# Fitting a nanobody to the repressor YvoA

How does a binder grip a surface where oily side chains lie among charged and polar ones? It has to cover the nonpolar groups without leaving their polar neighbors cut off from both water and hydrogen-bonding partners. That is the problem posed by this site on YvoA, a bacterial HTH-type transcriptional repressor.

The target sequence is: MKARYKGIVDQFAEAIRNGEIAPGTRLPTHRHLSAQEHISLATATRVYSELEAMGLVSGETGRGTFVRERSLPAGHGVDQQTVATDVLDPEF

The starting nanobody is: QVQLVETGGGLVQPGGSLRLSCTASGFELIFAAINWVRQAPGKGLEWLSGIKGIRGKKYYADSVKGRFTISRDNAKNTLYLQMNSLQPDDTAVYFCAKDDSFSGLSLSISGLDIWGQGTQVTVSS

The predicted pose of the binder on its target:
């Protein structure tokens, strides 16, 4: 369980950082992730909570979990090339 | 507006190789379960391979294991089937397909509702 949970978190984080999942993208429901990755619903919830704690996604009650729009002020980035000081744009 | 489009079919000689592509629109491949299926002349549908989930777990029918390789490029939203050591009985129309539900969990013929138009592969001397 712990190894599978960590691997899923890492894959999501990499996919978000490298642009495979664009900002503003709605993630699968917890039930869908649970079924697809063969993990418990509780584990799926922890995956999304961890991604939110990392600043990569945000949960919106009743609407689901979304990849955060990029913020470009200094000190915010998950990816250094996206933290240019002259752009504050959730362009996605 | 969910759409799958296969390309890359053609005529190859026995023992040859071919790579099929399936470009998806209207959904993200990285969140889906996507399948390759074929139909030989006068025969039923045969499930070949599937890939699913963020970690991209891959599955193969015994009949193609070792010869066919499924892969995907999530940034291009494109699925691939690399086919090696092709023989005349691999001649078929090849489809990519998925369950029409948002979950996209099916890795079998049963429950596949979204299909591409298919691409013809002919293996002949």

All structures and outcomes here are computed estimates of the interface, and none has been checked by experiment. Residues are numbered sequentially along each chain, not by an antibody scheme.

At the start, the binder's CDR1 sets I30 against target I21, and F31 among target F12, I21, T25, L27 and P28. CDR2 meets the region around target I8, F12 and E37, while F102 in CDR3 touches target P28. Each step mutates the running best, initially this design.

## The CDR2 and CDR1 loops

What does K52H do in CDR2? Its predicted effect is neutral. The lysine lies against target Q36 and H38 and hydrogen-bonds to H38, whereas the histidine finds no lasting partner. Binder L105 picks up contact with H38, which may offset the loss. The starting design remains the running best.

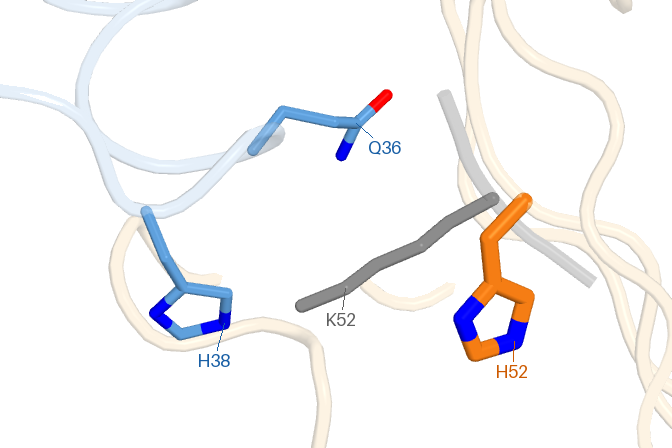
K52H is shown near target Q36 and H38, with the old side chain gray, the new one orange and target residues blue. Here and below, any dashes link polar atoms that lie close in one sampled model; the text goes by what most predictions agree on, which may be fewer bonds.

How does R55N fare in the same loop? Expected affinity is about the same, so the arginine stays. It forms a salt bridge with target E37 and touches I8, but also lies against the like-charged target R4. Asparagine merely grazes target Q11, and contacts of binder F31 with T25 and binder K52 with Q36 lapse. Losing an attraction and a repulsion together may roughly balance out.

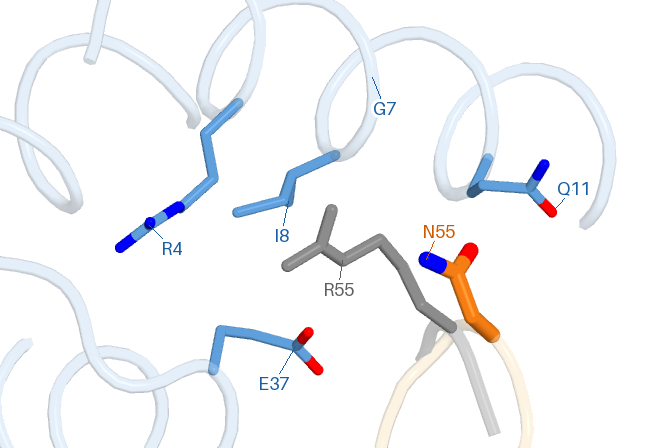
R55N appears with target R4, G7, I8, Q11 and E37.

What follows from E28L in CDR1? The predicted effect is positive, and L28 joins the running best. The glutamate only brushes target E20, and the leucine only brushes E20 and T25, so direct contact explains little. One plausible reason is that the mutation removes a negative charge from the neighborhood of the acidic E20.

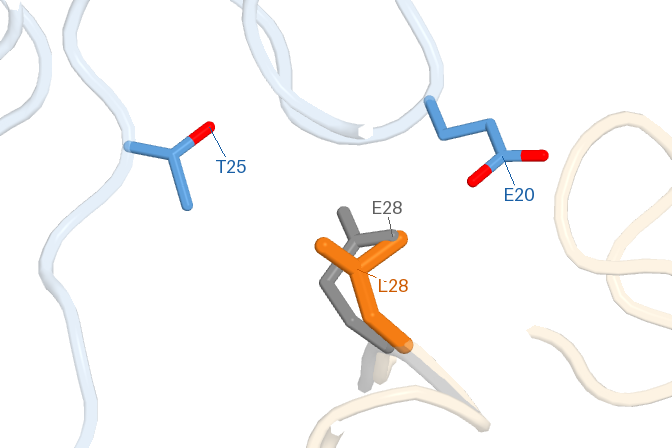
E28L is drawn beside target E20 and T25.

What if both loops change at once, with F31P+I54V? The pair is expected to reduce affinity sharply and is dropped. Binder F31 normally covers the patch running from target F12 to P28, while I54 rests on target Q11, F12 and E37 and hydrogen-bonds to E37 through its backbone. The mutant cannot be placed reliably on the target. Both side chains shrink and proline restricts the backbone, but this step cannot divide the blame.

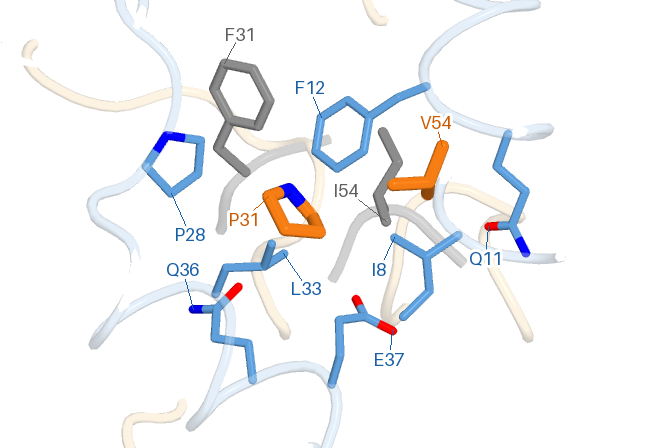
F31P+I54V is shown with target residues including Q11, F12, P28 and E37.

## Facing the target's R31 to H38 stretch

How does CDR3 respond to S101P? Predicted affinity holds level, and the mutation is not kept. Serine has no stable contact with the target, while proline leans on target H32. Meanwhile, binder R55 loses a hydrogen bond to the backbone of target E37, possibly canceling the gain.

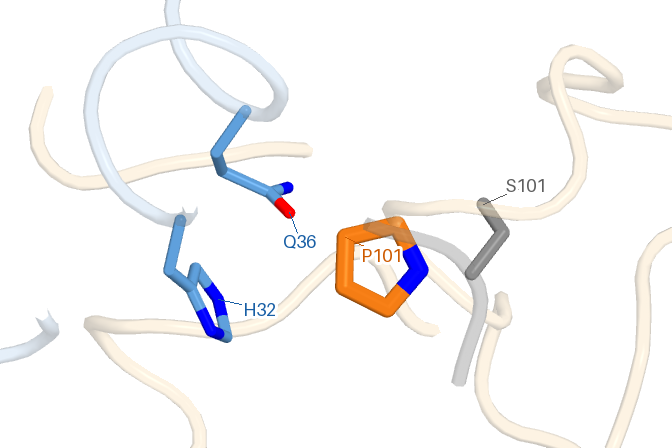
S101P is shown near target H32 and Q36, with the old binder overlaid on the new pose.

Does L105V, further along CDR3, make a difference? The predicted effect is negligible, and leucine remains. In the running best it rests against target A35, whereas the shorter valine just reaches H38. The A35 contact from this position seems to contribute little.

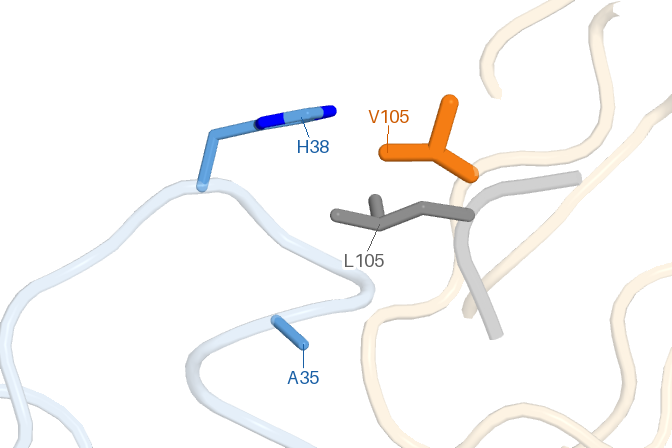
L105V appears with target A35 and H38.

What comes of adding a hydroxyl to CDR1 with A33T? No real change in affinity is expected, so alanine is retained. Threonine turns a glancing contact with target Q36 into a hydrogen bond. Such a bond can bring little net benefit when both partners could otherwise bond to water, which may be the case here.

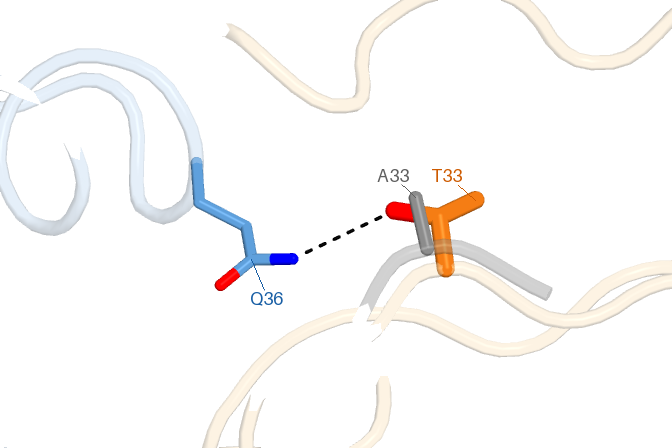
A33T is drawn next to target Q36.

And if F102V takes the ring from this CDR3 position? The predicted effect is neutral, leaving the running best as it is. Phenylalanine only skims target H32 in that design, and valine settles against it more fully. The closer fit brings no evident advantage, though the ring appears dispensable in this setting.

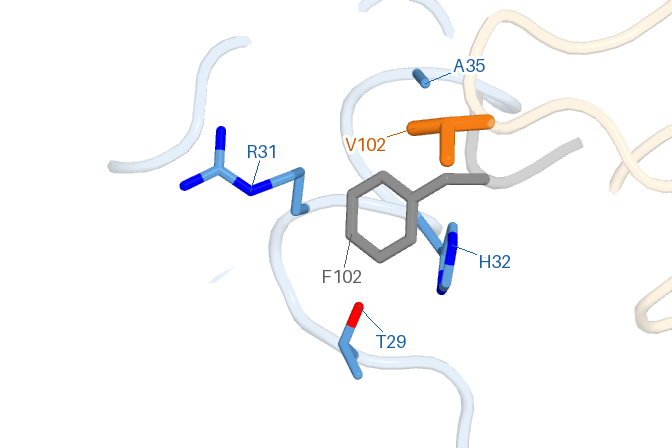
F102V is shown with target T29, R31, H32 and A35.

## Around the target's F12 and Q36

What happens with F31T in CDR1? The predicted effect is strongly negative, and phenylalanine stays. Of its contacts with target F12, I21, T25, L27 and P28, threonine preserves only P28. A new backbone hydrogen bond to target Q36 does not make up the difference. A small polar side chain probably cannot cover this broad, largely nonpolar patch as an aromatic ring does.

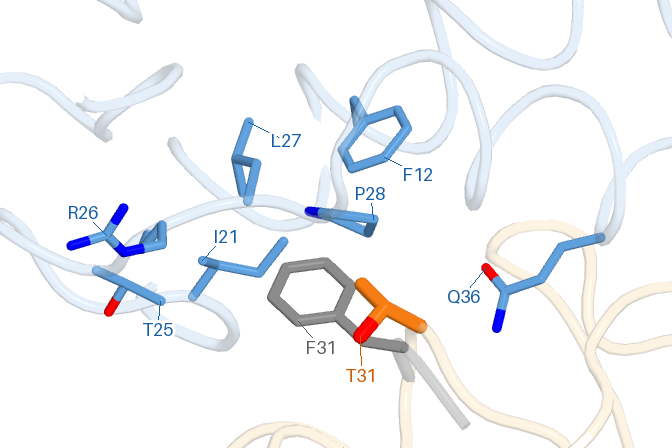
F31T appears among target F12, I21, T25, L27, P28 and Q36.

How does K52Y compare in CDR2? Expected affinity is essentially unchanged, and lysine is kept. Tyrosine maintains the hydrogen bond to target H38 and adds contact with Q36. Since histidine is also tolerated without that bond, binder position 52 looks permissive.

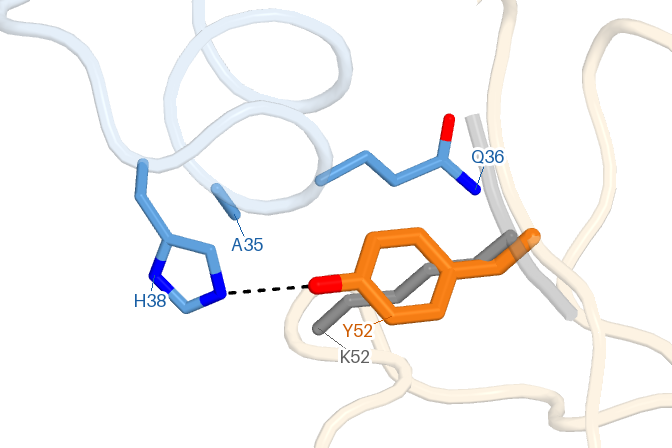
K52Y is drawn with target A35, Q36 and H38.

What does I54R bring to the same loop? It is expected to reduce affinity greatly and is discarded. Isoleucine fits against target Q11, F12 and E37, with its backbone bonded to E37, but the arginine variant yields no trustworthy binding arrangement. Although an acidic partner lies nearby, a long charged side chain likely suits the space beside F12 much less well than a compact hydrophobic one.

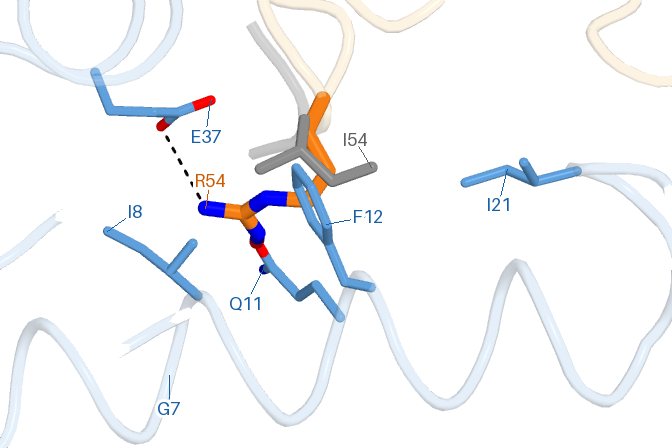
I54R is shown with target residues including I8, Q11, F12 and E37.

What about placing an acid in CDR1 with A32E? This mutation is expected to enhance affinity, and E32 is carried forward alongside L28. Alanine hardly reaches target Q36, whereas glutamate extends to hydrogen-bond with target H32. A carboxylate is a good acceptor for a histidine NH, and could gain further attraction if the ring is protonated. That pairing plausibly accounts for the improvement.

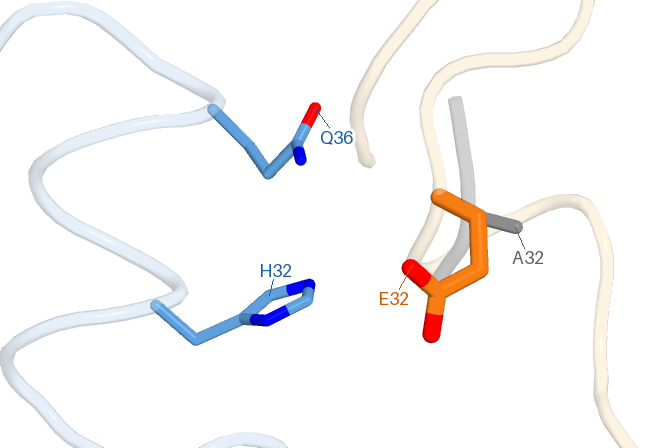
A32E appears beside target H32 and Q36.

## CDR3 and its neighboring loops

Does S101P behave differently with binder E32 in place? Its predicted effect is again neutral, and the running best keeps serine. Proline reaches target H32 where serine has no steady partner, and binder F102 also gains contact with that histidine. Binder I54, however, stops packing against target E37, so contact may simply be shifting from one loop to another.

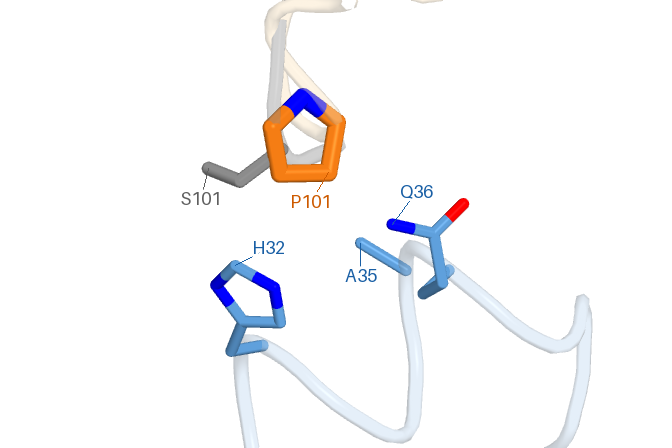
S101P is shown with target H32, A35 and Q36, the old binder superimposed on the new pose.

What does G111D do toward the end of CDR3? It leaves predicted affinity about where it is and is not adopted. Neither glycine nor aspartate makes a persistent contact with the target, so the added charge probably lies too far away to matter.

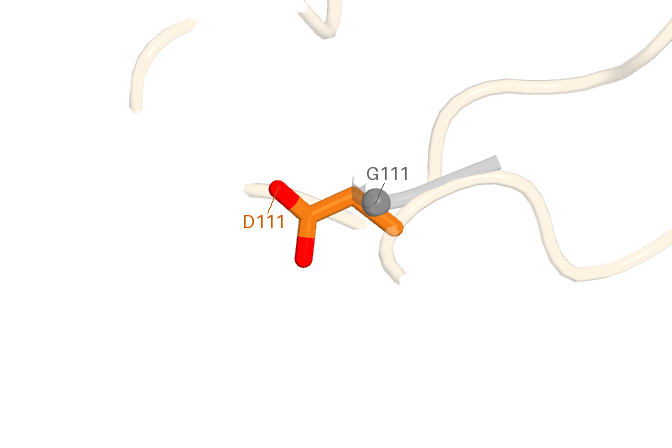
G111D is shown with no target residue near enough to draw.

How does the combination F31P+F102Y turn out? A large negative effect is predicted, and neither mutation is kept. In the running best, F31 covers its usual patch and makes a backbone hydrogen bond to target H32, while F102 lightly touches target R31 and A35. The mutant has no dependable placement. Proline lacks both the aromatic ring and a backbone NH, and the F31T result makes position 31 the likelier cause, but F102Y is not tested alone.

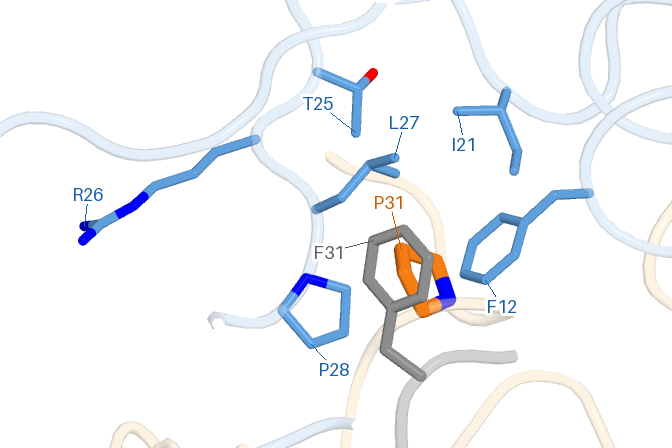
The F31P mutation is drawn with target F12, I21, T25, R26, L27 and P28.

What results from R55L+S101P, spanning CDR2 and CDR3? The predicted effect is positive, and both mutations enter the running best. Leucine gives up the arginine's salt bridge and hydrogen bonds with target E37, but lies against target I8 and Q11 and puts no positive charge near target R4. Proline, replacing an unengaged serine, meets target H32, A35 and Q36. Elsewhere, binder F102 gains contact with target H32, F31 loses its backbone bond to that residue, and I54 no longer packs against E37.

Because S101P alone is neutral on the same background, the gain seems to need R55L, either by itself or together with the proline. Asparagine also removes the charge at position 55 without a predicted benefit, which suggests that leucine's nonpolar contact with I8 matters too.

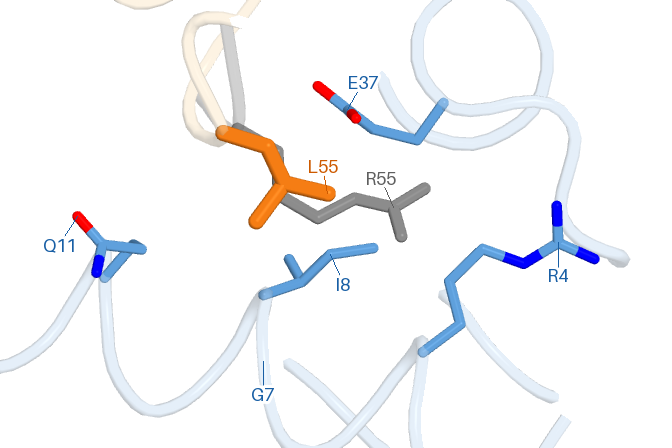
The R55L mutation appears with target R4, G7, I8, Q11 and E37.

## The whole interface

The best design overall carries E28L+A32E+R55L+S101P. Together these mutations are expected to enhance affinity greatly over the start, and the interface is modeled with confidence.

Its sequence is: QVQLVETGGGLVQPGGSLRLSCTASGFLLIFEAINWVRQAPGKGLEWLSGIKGILGKKYYADSVKGRFTISRDNAKNTLYLQMNSLQPDDTAVYFCAKDDPFSGLSLSISGLDIWGQGTQVTVSS

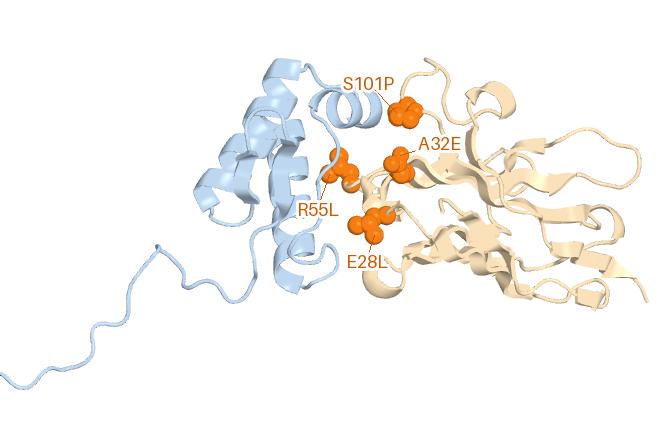
The final complex shows the target in pale blue and the binder in pale orange, with side chains that differ from the start as orange spheres.

What, then, does this target want from a binder? Above all, the predictions favor hydrophobic anchors at binder positions 31 and 54: an aromatic ring spread over target F12, I21, T25, L27 and P28, and an isoleucine against target I8, Q11 and F12 with its backbone bonded to E37.

Around those anchors, they favor a glutamate at binder position 32 to pair with target H32, and leucine over glutamate at position 28 near target E20. They also favor a leucine at 55 against target I8, accompanied by a proline at 101 on the helix bearing target H32, A35 and Q36. Binder positions 33, 52, 102, 105 and 111 tolerate the single mutations tried, while I30 and N74 touch the target but remain untested.

The changes to avoid, by these predictions, are a small polar residue or proline at binder position 31 and a long charged residue at 54. Like charges near target E20 and R4 also appear unhelpful. An extra hydrogen bond or contact at the edge often leaves predicted affinity unchanged, so keeping the nonpolar surface around target F12 covered comes first.